# Tuning a nanobody against a BD-FAE-like domain

The surface this nanobody covers is mostly loops, with a little helix, and it mixes charged side chains with greasy ones. It belongs to a BD-FAE-like domain-containing protein from Actinomycetes.

The target: MTTTGDGVQPEGYPARLARLTDVPDGAYRTVRYGPAPEQFGEYWPGGDGAAVVLVHGGYWRKRYRLDLMRLLAADLNARGFAVWNIEYRRMDMAGGGWPGTFDDVSAALDAVTGLDGGAVDPARVGLVGHSAGGHLALWAAHRAAGPGRVSPAAVVSLAGVCDLVTAARLGLSNGAVAELLGGGPDDLPEVYRRADPMALVPLGVPQLVVHGTADEDVPIELSRRYAEAAGREAVLLTLPDADHMDVITPGTAAWARIAEELGRLLPPGR

The starting nanobody: QVQLVESGGGLVQAEGSLRLSCLVSGDIFIMSRLGWYRQAPGKQREFVARISFLDVTKYADSVRGRFTISKDNSKKTLYLQMGSLQPEDTAVYYCRLERLGTYWGQGTQVTVSS

Predicted complex (target, then binder):
């Protein structure tokens, strides 16, 4: 039989994925964190003060949007988390790229504790990024602490572009890293030192670095190299036969494992 | 629920061009690995081209340089631009979507006359 076991699954599982917009109206509200059209997020209220900030991927390009993460947001919300699923300025639009893309993630992260009348506990914020968003999540965790700053209690990179120098030298996504940063690592070493998570470790925060061995979009070697550089701050979780999207697909064993680990990394509620 | 509908096939002379389209009904399109396969009379279905979630492409050796796979997320449409067509390209072409299972279209006939 050439059909995978997925070909005999009950309709509900594939149907849920096919209906990315099946999330009921009123499950989240849209909140702006800045004046640009992309400076907004979708906030899902939660029950006990823990919150997850989600950063979508797509190699920082305009064509990929936060709707990729809505099923993940719904799953996390069903597990009891508040969820802040963010959009940000990307390449191919005004103000996107370095530094605007990074500024937006930073601003969105800092906004999470003000979204729900103090309901979000600033000590219980997890930051979860997928693909290019994994890069941005790790980067954002390095920010200096200060007034008005949210320091995540844990960071999760899901198939992240965690090594920008290597990604640039491999020419991933038609040179997306060089487009993001304005040039290559030999021409702009100072920009890479500020943007590349490889140059920013130790981050001072527990990290879960997840990557599937069947990922054709982002080489697993980027996550392996990052986890090695991060040392004891990071736990590397490699997932046999998982592809780039399995790590954000609710209902998979991969995602169930990731969601449990995230719950363990965040302090329990009061 | 998820339906894949191919179009753009037809009869074309050798060295000609065709553009195949595959319209996918459903938002799963943007999360999916997509591809084209073909089946000539009396042969097994064979791989032609695929495109990943983030647009990484792969081609069968027999079509590399002549065919281009692409997609448009806003239109939920997968494309195959076929150039320099030869009689051996004659086949039914199938759109394939892969995400938590494998889904096939009904196929569109391409016939290349000498």
């Amino acid at each position: 039989m050439t059909t995978t076991g997925d070909g005999v699954q009950p309709e509900g599982y594939p149907a849920r994925l096919a209906r990315l917009t099946d999330v009921p109206d009123g499950a989240y509200r849209t909140v702006r964190y800045g004046p640009a059209p992309e400076q907004f997020g979708e906030y899902w209220p939660g029950g006990d003060g823990a919150a997850v900030v989600l950063v979508h991927g797509g190699y920082w390009r305009k064509r990929y949007r936060l709707d990729l993460m809505r099923l993940l947001a719904a799953d996390l919300n069903a597990r009891g988390f508040a969820v802040w699923n963010i959009e940000y300025r990307r390449m191919d639009m005004a103000g996107g790229g370095w530094p605007g893309t990074f500024d937006d993630v930073s601003a969105a992260l800092d906004a999470v504790t003000g979204l729900d009348g103090g309901a979000v506990d600033p000590a219980r914020v997890g930051l979860v990024g997928h693909s290019a968003g994994g890069h941005l999540a790790l980067w954002a965790a390095h920010r200096a602490a200060g007034p008005g700053r949210v320091s995540p209690a844990a960071v999760v990179s899901l198939a992240g572009v965690c090594d920008l120098v290597t990604a640039a030298r491999l020419g991933l996504s038609n040179g997306a890293v060089a487009e993001l940063l304005g040039g290559g690592p030999d021409d702009l070493p100072e920009v890479y030192r500020r943007a590349d998570p490889m140059a920013l470790v130790p981050l001072g925060v527990p990290q879960l670095v997840v990557h599937g061995t069947a990922d054709e979009d982002v080489p697993i070697e980027l996550s392996r190299r990052y986890a090695e550089a991060a040392g004891r701050e990071a736990v590397l979780l490699t997932l046999p036969d998982a592809d780039h999207m399995d790590v954000i697909t609710p209902g998979t064993a991969a995602w169930a494992r990731i969601a449990e680990e995230l719950g363990r990394l965040l302090p329990p509620g009061r | 629920q998820v339906q894949l509908v191919e179009s753009g096939g037809g009869l074309v002379q050798a060295e000609g061009s065709l553009r195949l389209s595959c319209l996918v009904s459903g938002d799963i399109f943007i999360m999916s690995r997509l591809g084209w396969y073909r089946q000539a009379p009396g042969k097994q279905r064979e791989f032609v081209a695929r495109i990943s979630f983030l647009d990484v492409t792969k081609y069968a050796d027999s079509v590399r340089g002549r065919f281009t796979i692409s997609k448009d997320n806003s239109k939920k449409t997968l494309y195959l631009q076929m150039g320099s067509l030869q009689p051996e390209d004659t086949a039914v072409y199938y759109c394939r979507l892969e995400r938590l299972g494998t889904y096939w279209g009904q196929g569109t006939q391409v016939t290349v006359s000498s």

Residues are numbered sequentially along each chain, not by an antibody scheme. All structures and effects on binding here come from computation, not experiment. Every swap is in the binder, and each candidate is built on the running best and compared with it.

## CDR1 and its neighbouring loops

How would binding shift with arginine 33 to isoleucine plus threonine 102 to valine? It would probably weaken sharply, and no reliable pose emerges. Arg33 forms salt bridges with the target's Glu216 and Asp243, while Thr102 has no steady contact, so the lost charge is the likelier cause.

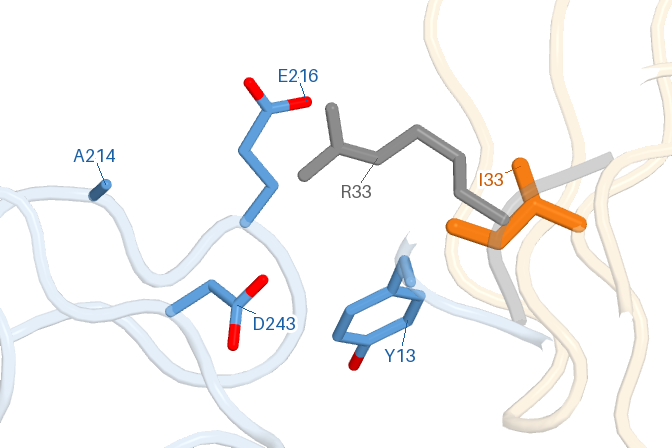
Arginine 33 to isoleucine near the target's Glu216 and Asp243, with the old side chain gray, the new one orange and target residues blue. Each close-up shows one of several predicted models, with close polar atoms joined by dashes; the text counts only contacts that most of the models share.

Is aspartate 27 to glutamate a help, a hindrance or neither? Neither, by prediction. Asp27 only grazes the target's Thr21. The longer glutamate packs against it but also nears the target's negative Asp67, so the effects may cancel.

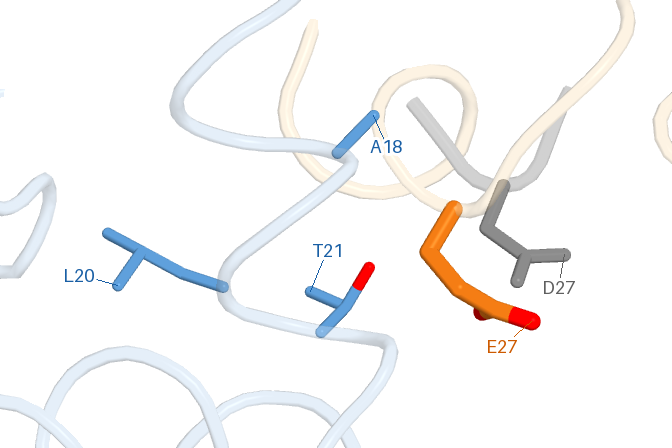
Aspartate 27 to glutamate beside the target's Leu20 and Thr21.

Can we tell how binding shifts with isoleucine 28 to leucine and serine 52 to aspartate? The prediction drops steeply, with no dependable pose. Ile28 packs on the target's Leu17, and Ser52 hydrogen-bonds to its Asp217. An aspartate could repel that partner, though either swap may be responsible.

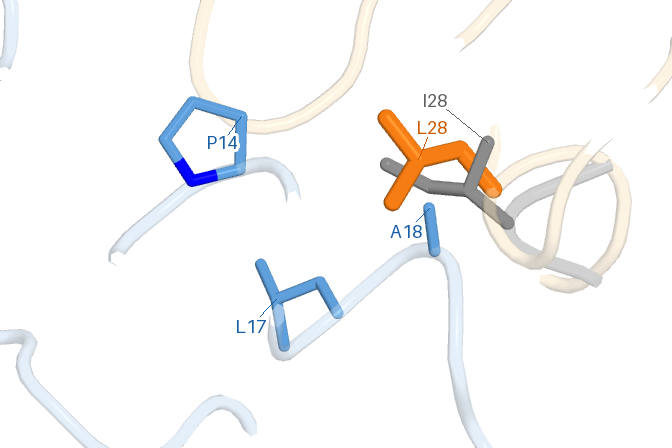
Isoleucine 28 to leucine near the target's Leu17, laid onto the earlier design's pose.

## The patch around the target's His244

Does phenylalanine 53 to tryptophan with arginine 99 to glutamine make a better binder? No, a far worse one is predicted, and its placement is uncertain. Phe53 nestles against the target's Tyr64, Leu68, His244 and Met245, where tryptophan may be too bulky. Glutamine, meanwhile, cannot keep Arg99's salt bridges to the target's Asp243 and Asp246.

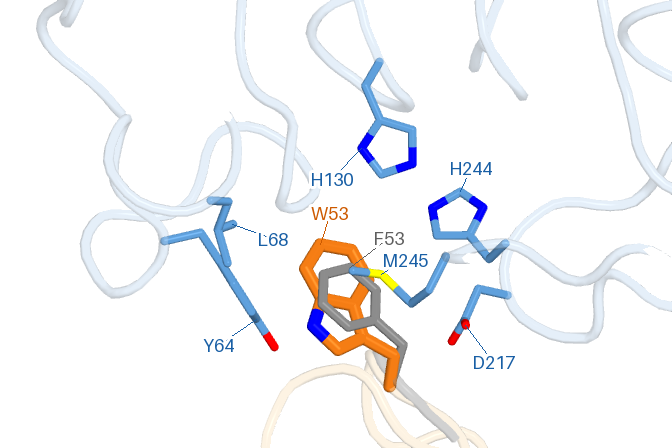
Phenylalanine 53 to tryptophan among the target's Tyr64, Leu68, His244 and Met245.

In which direction does arginine 33 to asparagine push binding? Far downward in the model, which finds no convincing pose. Asparagine is polar but short and neutral, so the target's Glu216 and Asp243 seem to need more than a hydrogen-bond donor.

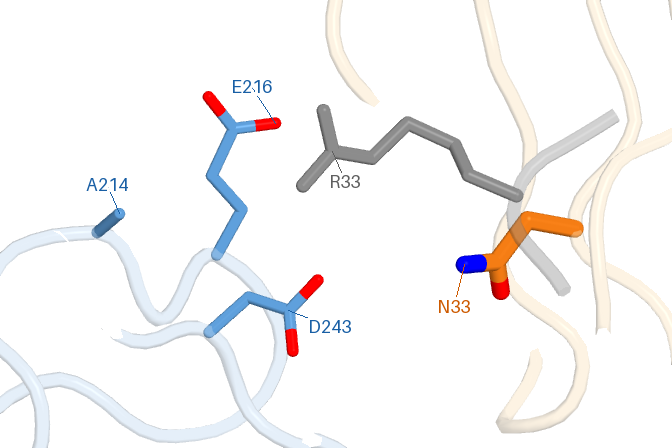
Arginine 33 to asparagine facing the target's Glu216 and Asp243.

## Around the target's Arg63 and Arg19

Is aspartate 55 to glutamate likely to hurt? No, it should help, and it becomes the running best. Both acids form a salt bridge with the target's Arg63 and a hydrogen bond with its Tyr64. The unchanged contacts don't explain the gain, though extra reach may ease their geometry.

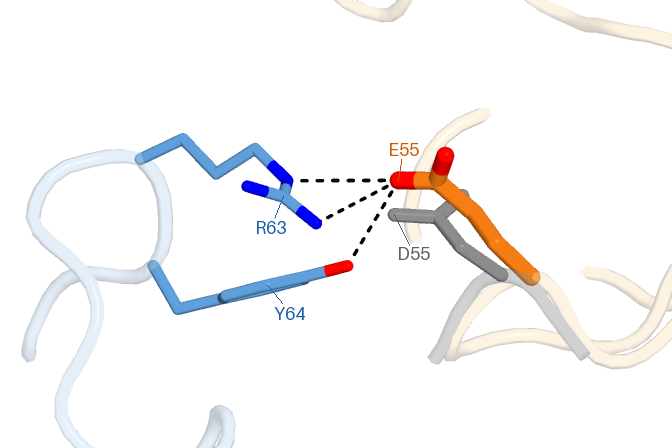
Aspartate 55 to glutamate beside the target's Arg63 and Tyr64.

What happens to binding with glycine 26 to aspartate and leucine 100 to glycine? It probably strengthens, and both swaps carry forward. Position 26, previously without a steady contact, gains a salt bridge to the target's Arg19. Position 100 gives up packing on the target's Thr249, the pose shifts, and the binder's Gly101 backbone hydrogen-bonds to the target's Gln9. Either swap could account for the gain.

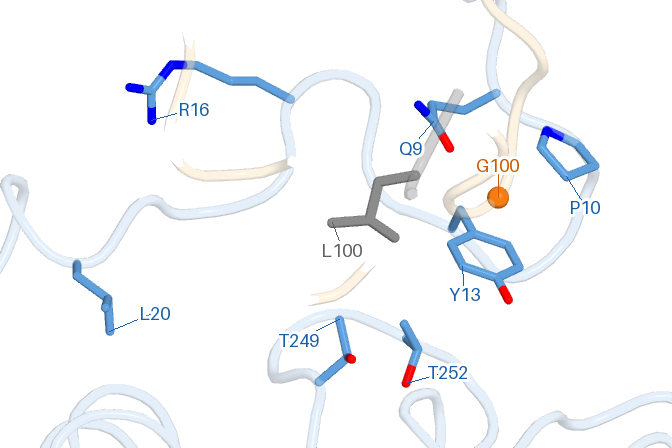
Leucine 100 to glycine near the target's Gln9, Pro10, Tyr13 and Thr249.

## Where the three loops meet the target

What's the verdict on isoleucine 28 to leucine with leucine 54 to isoleucine? A major predicted hindrance, leaving no trustworthy pose. Ile28 now rests on the target's Arg19, while Leu54 fits among its Gly58, Tyr59, Tyr64, Asp217 and His244. Both swaps merely move a branch, which suggests that shape matters at one site or both.

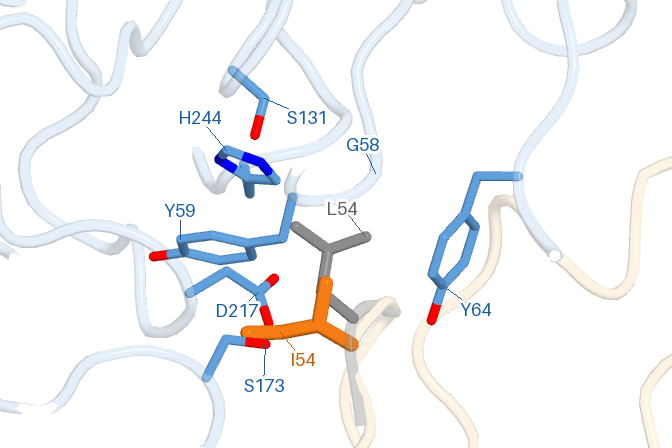
Leucine 54 to isoleucine among the target's Gly58, Tyr59, Tyr64, Asp217 and His244.

How does binding move, if at all, with valine 56 to isoleucine and arginine 99 to methionine? It is expected to fall a long way. Position 56 barely brushes the target either way. Methionine packs on the target's Thr249 but forfeits the salt bridges to Asp243 and Asp246, a plausible cause. The pose shifts, and the binder's Asp26 loses its salt bridge too.

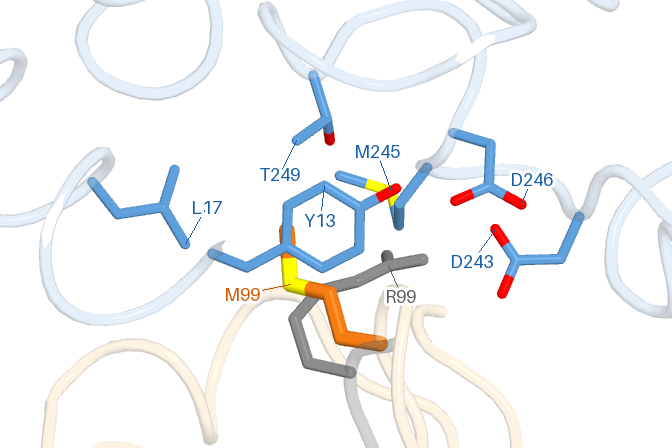
Arginine 99 to methionine near the target's Asp243, Asp246 and Thr249.

Would you agree that arginine 50 to leucine with glycine 101 to serine beats the running best? The prediction disagrees: it binds worse. Leucine cannot keep the salt bridge to the target's Glu216, and position 101 loses its backbone hydrogen bond to the target's Gln9. New packing on the target's Leu20 apparently fails to compensate.

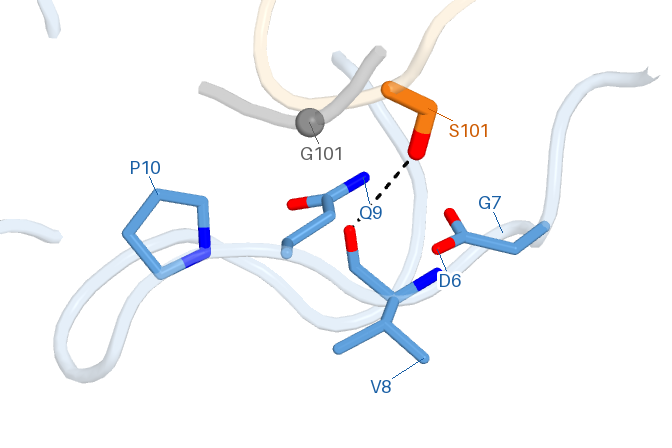
Glycine 101 to serine beside the target's Val8, Gln9 and Pro10.

Which way do serine 52 to alanine and phenylalanine 53 to glutamate push binding? Upward, by prediction, making this the running best. Ala52 trades a hydrogen bond to the target's Asp217 for packing on Glu216. Glu53 keeps the packing on the target's Met245 and hydrogen-bonds to Asp217 through its backbone, while the binder's Arg33 gains a bond to the target's Ala214 backbone. Yet Glu53 sits near the target's negative Asp217 and Asp243, so the contacts only partly explain the result.

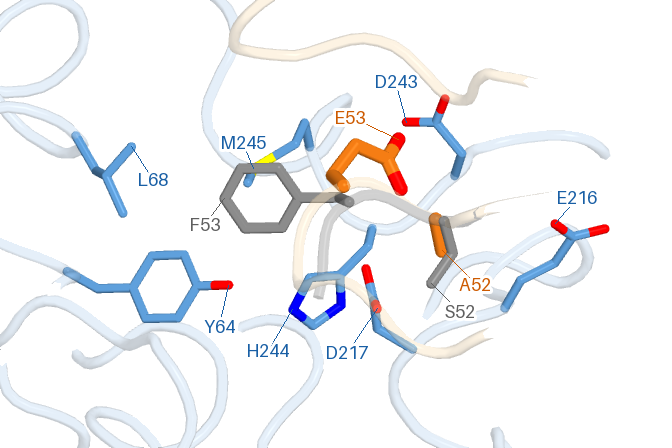
Phenylalanine 53 to glutamate and serine 52 to alanine near the target's Glu216, Asp217, Asp243 and Met245.

## Along CDR1 and CDR2

Might isoleucine 28 to leucine, by itself, hurt the interaction? Yes, it likely hurts a great deal. Ile28 by now hardly touches the target's Arg19. Leucine packs on the target's Leu17 instead, and the binder's Asp26 and Asp27 lose their hold on Arg19 and Thr21. Isoleucine may be shaping the loop for its neighbours.

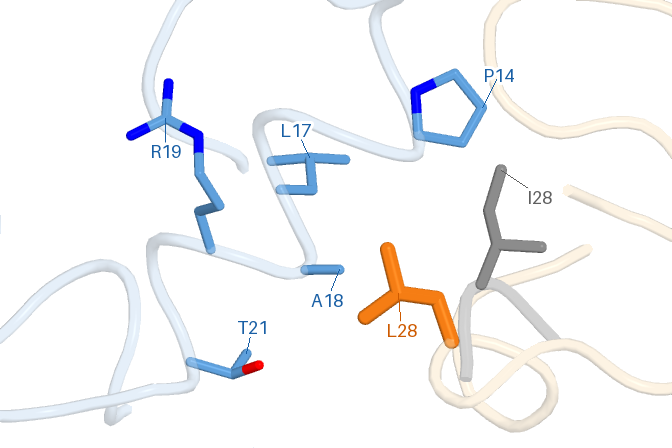
Isoleucine 28 to leucine near the target's Leu17, Arg19 and Thr21.

How would binding respond to arginine 33 to phenylalanine? It would likely weaken drastically, with no credible pose. The ring offers bulk but cannot replace arginine's bonds to the target's Ala214, Glu216 and Asp243. Like isoleucine and asparagine, it lacks the positive charge this site appears to need.

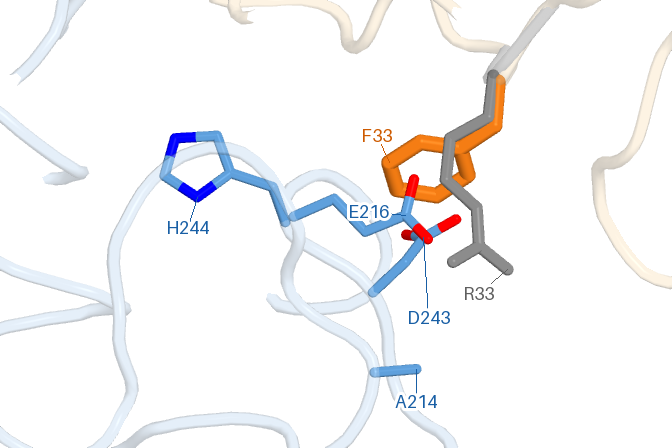
Arginine 33 to phenylalanine near the target's Ala214, Glu216 and Asp243, laid onto the earlier design's pose.

Do glutamate 53 to aspartate and glutamate 55 to aspartate help or hinder? They hinder predicted binding greatly. The binder adopts a different pose, where Asp53 gains a salt bridge to the target's Arg16 but Asp55 loses the target's Arg63 and Tyr64. Aspartate 55 reached both in the starting design, so its shortness alone cannot explain this.

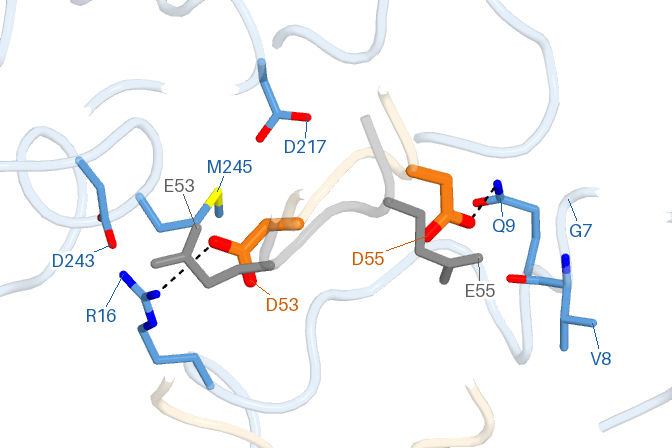
Glutamates 53 and 55 to aspartate near the target's Gln9, Arg16 and Asp217, with the old binder laid onto the new pose.

Can we say how binding changes with isoleucine 28 to methionine? The modelled shift is downward. Methionine packs on the target's Arg19, Leu20 and Leu71, much more than isoleucine does, but the binder's Met31 loses Leu20 and Arg33 loses its Ala214 bond. As with leucine, disturbing the loop may outweigh the added packing.

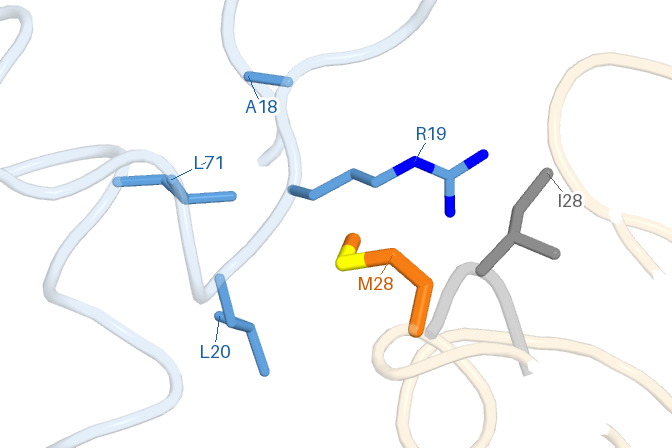
Isoleucine 28 to methionine against the target's Arg19, Leu20 and Leu71.

## The target's N-terminal stretch and Arg63 loop

Is glycine 100 to leucine with tyrosine 103 to serine an improvement? No, it is predicted to bind far worse. Leucine packs on the target's Leu17, where glycine only skimmed the surface. Serine loses Tyr103's packing on the target's Gly5 and Gly7 and its hydrogen bond to Gln9. The pose shifts and the Arg19 salt bridge goes, though neither swap can be singled out.

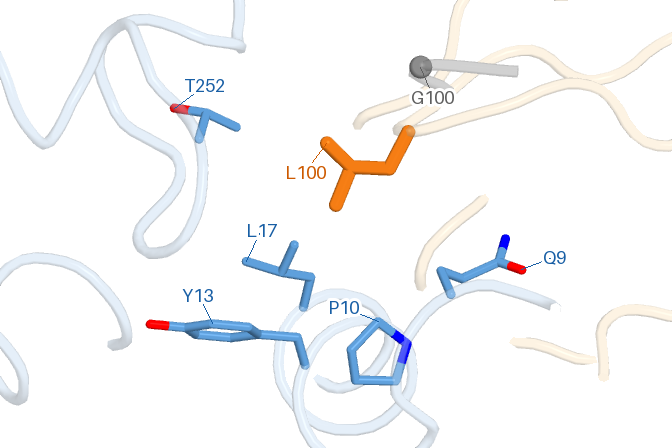
Glycine 100 to leucine near the target's Gln9, Tyr13 and Leu17.

Where does glutamate 55 to isoleucine send binding? Far down in the prediction, with no settled pose. A hydrocarbon side chain can neither pair with the target's Arg63 nor hydrogen-bond to its Tyr64, so the acid probably matters.

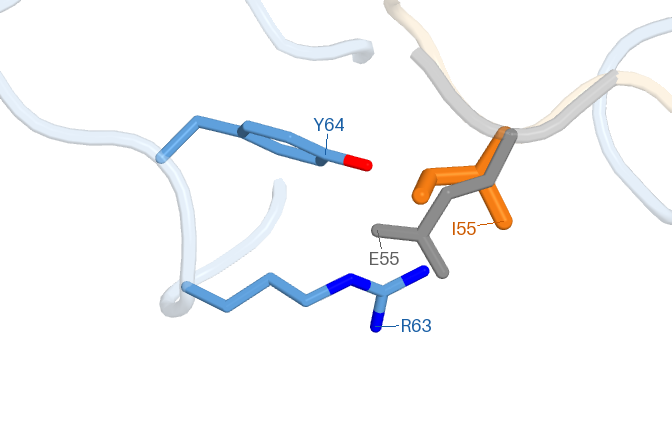
Glutamate 55 to isoleucine beside the target's Arg63 and Tyr64, laid onto the earlier design's pose.

## What this surface wants

The best design overall carries Asp26, Ala52, Glu53, Glu55 and Gly100. It is predicted to bind far better than the start, with a confidently modelled interface.

Its sequence: QVQLVESGGGLVQAEGSLRLSCLVSDDIFIMSRLGWYRQAPGKQREFVARIAELEVTKYADSVRGRFTISKDNSKKTLYLQMGSLQPEDTAVYYCRLERGGTYWGQGTQVTVSS

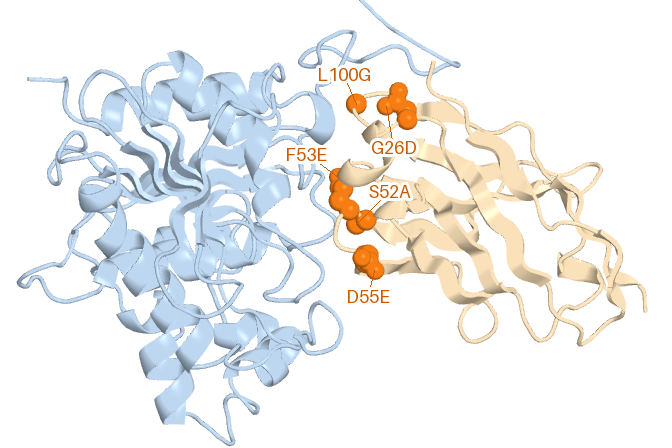
The final complex, with the target pale blue, the binder pale orange and side chains that differ from the start as orange spheres.

The predictions favor matching charges: binder arginines at 33, 50 and 99 facing the target's Glu216, Asp243 and Asp246, with Glu55 for its Arg63 and Asp26 for its Arg19. Of these, only positions 33 and 55 were changed alone.

They also favor keeping the binder's Ile28, apparently for loop shape, and more tentatively Leu54 in its pocket, glycines at 100 and 101, and Tyr103 against the target's N-terminal stretch. Ala52 and Glu53 are supported only as a pair. The things to avoid are neutralizing the salt-bridging residues and assuming that a similar side chain, or one that packs more, will fit better.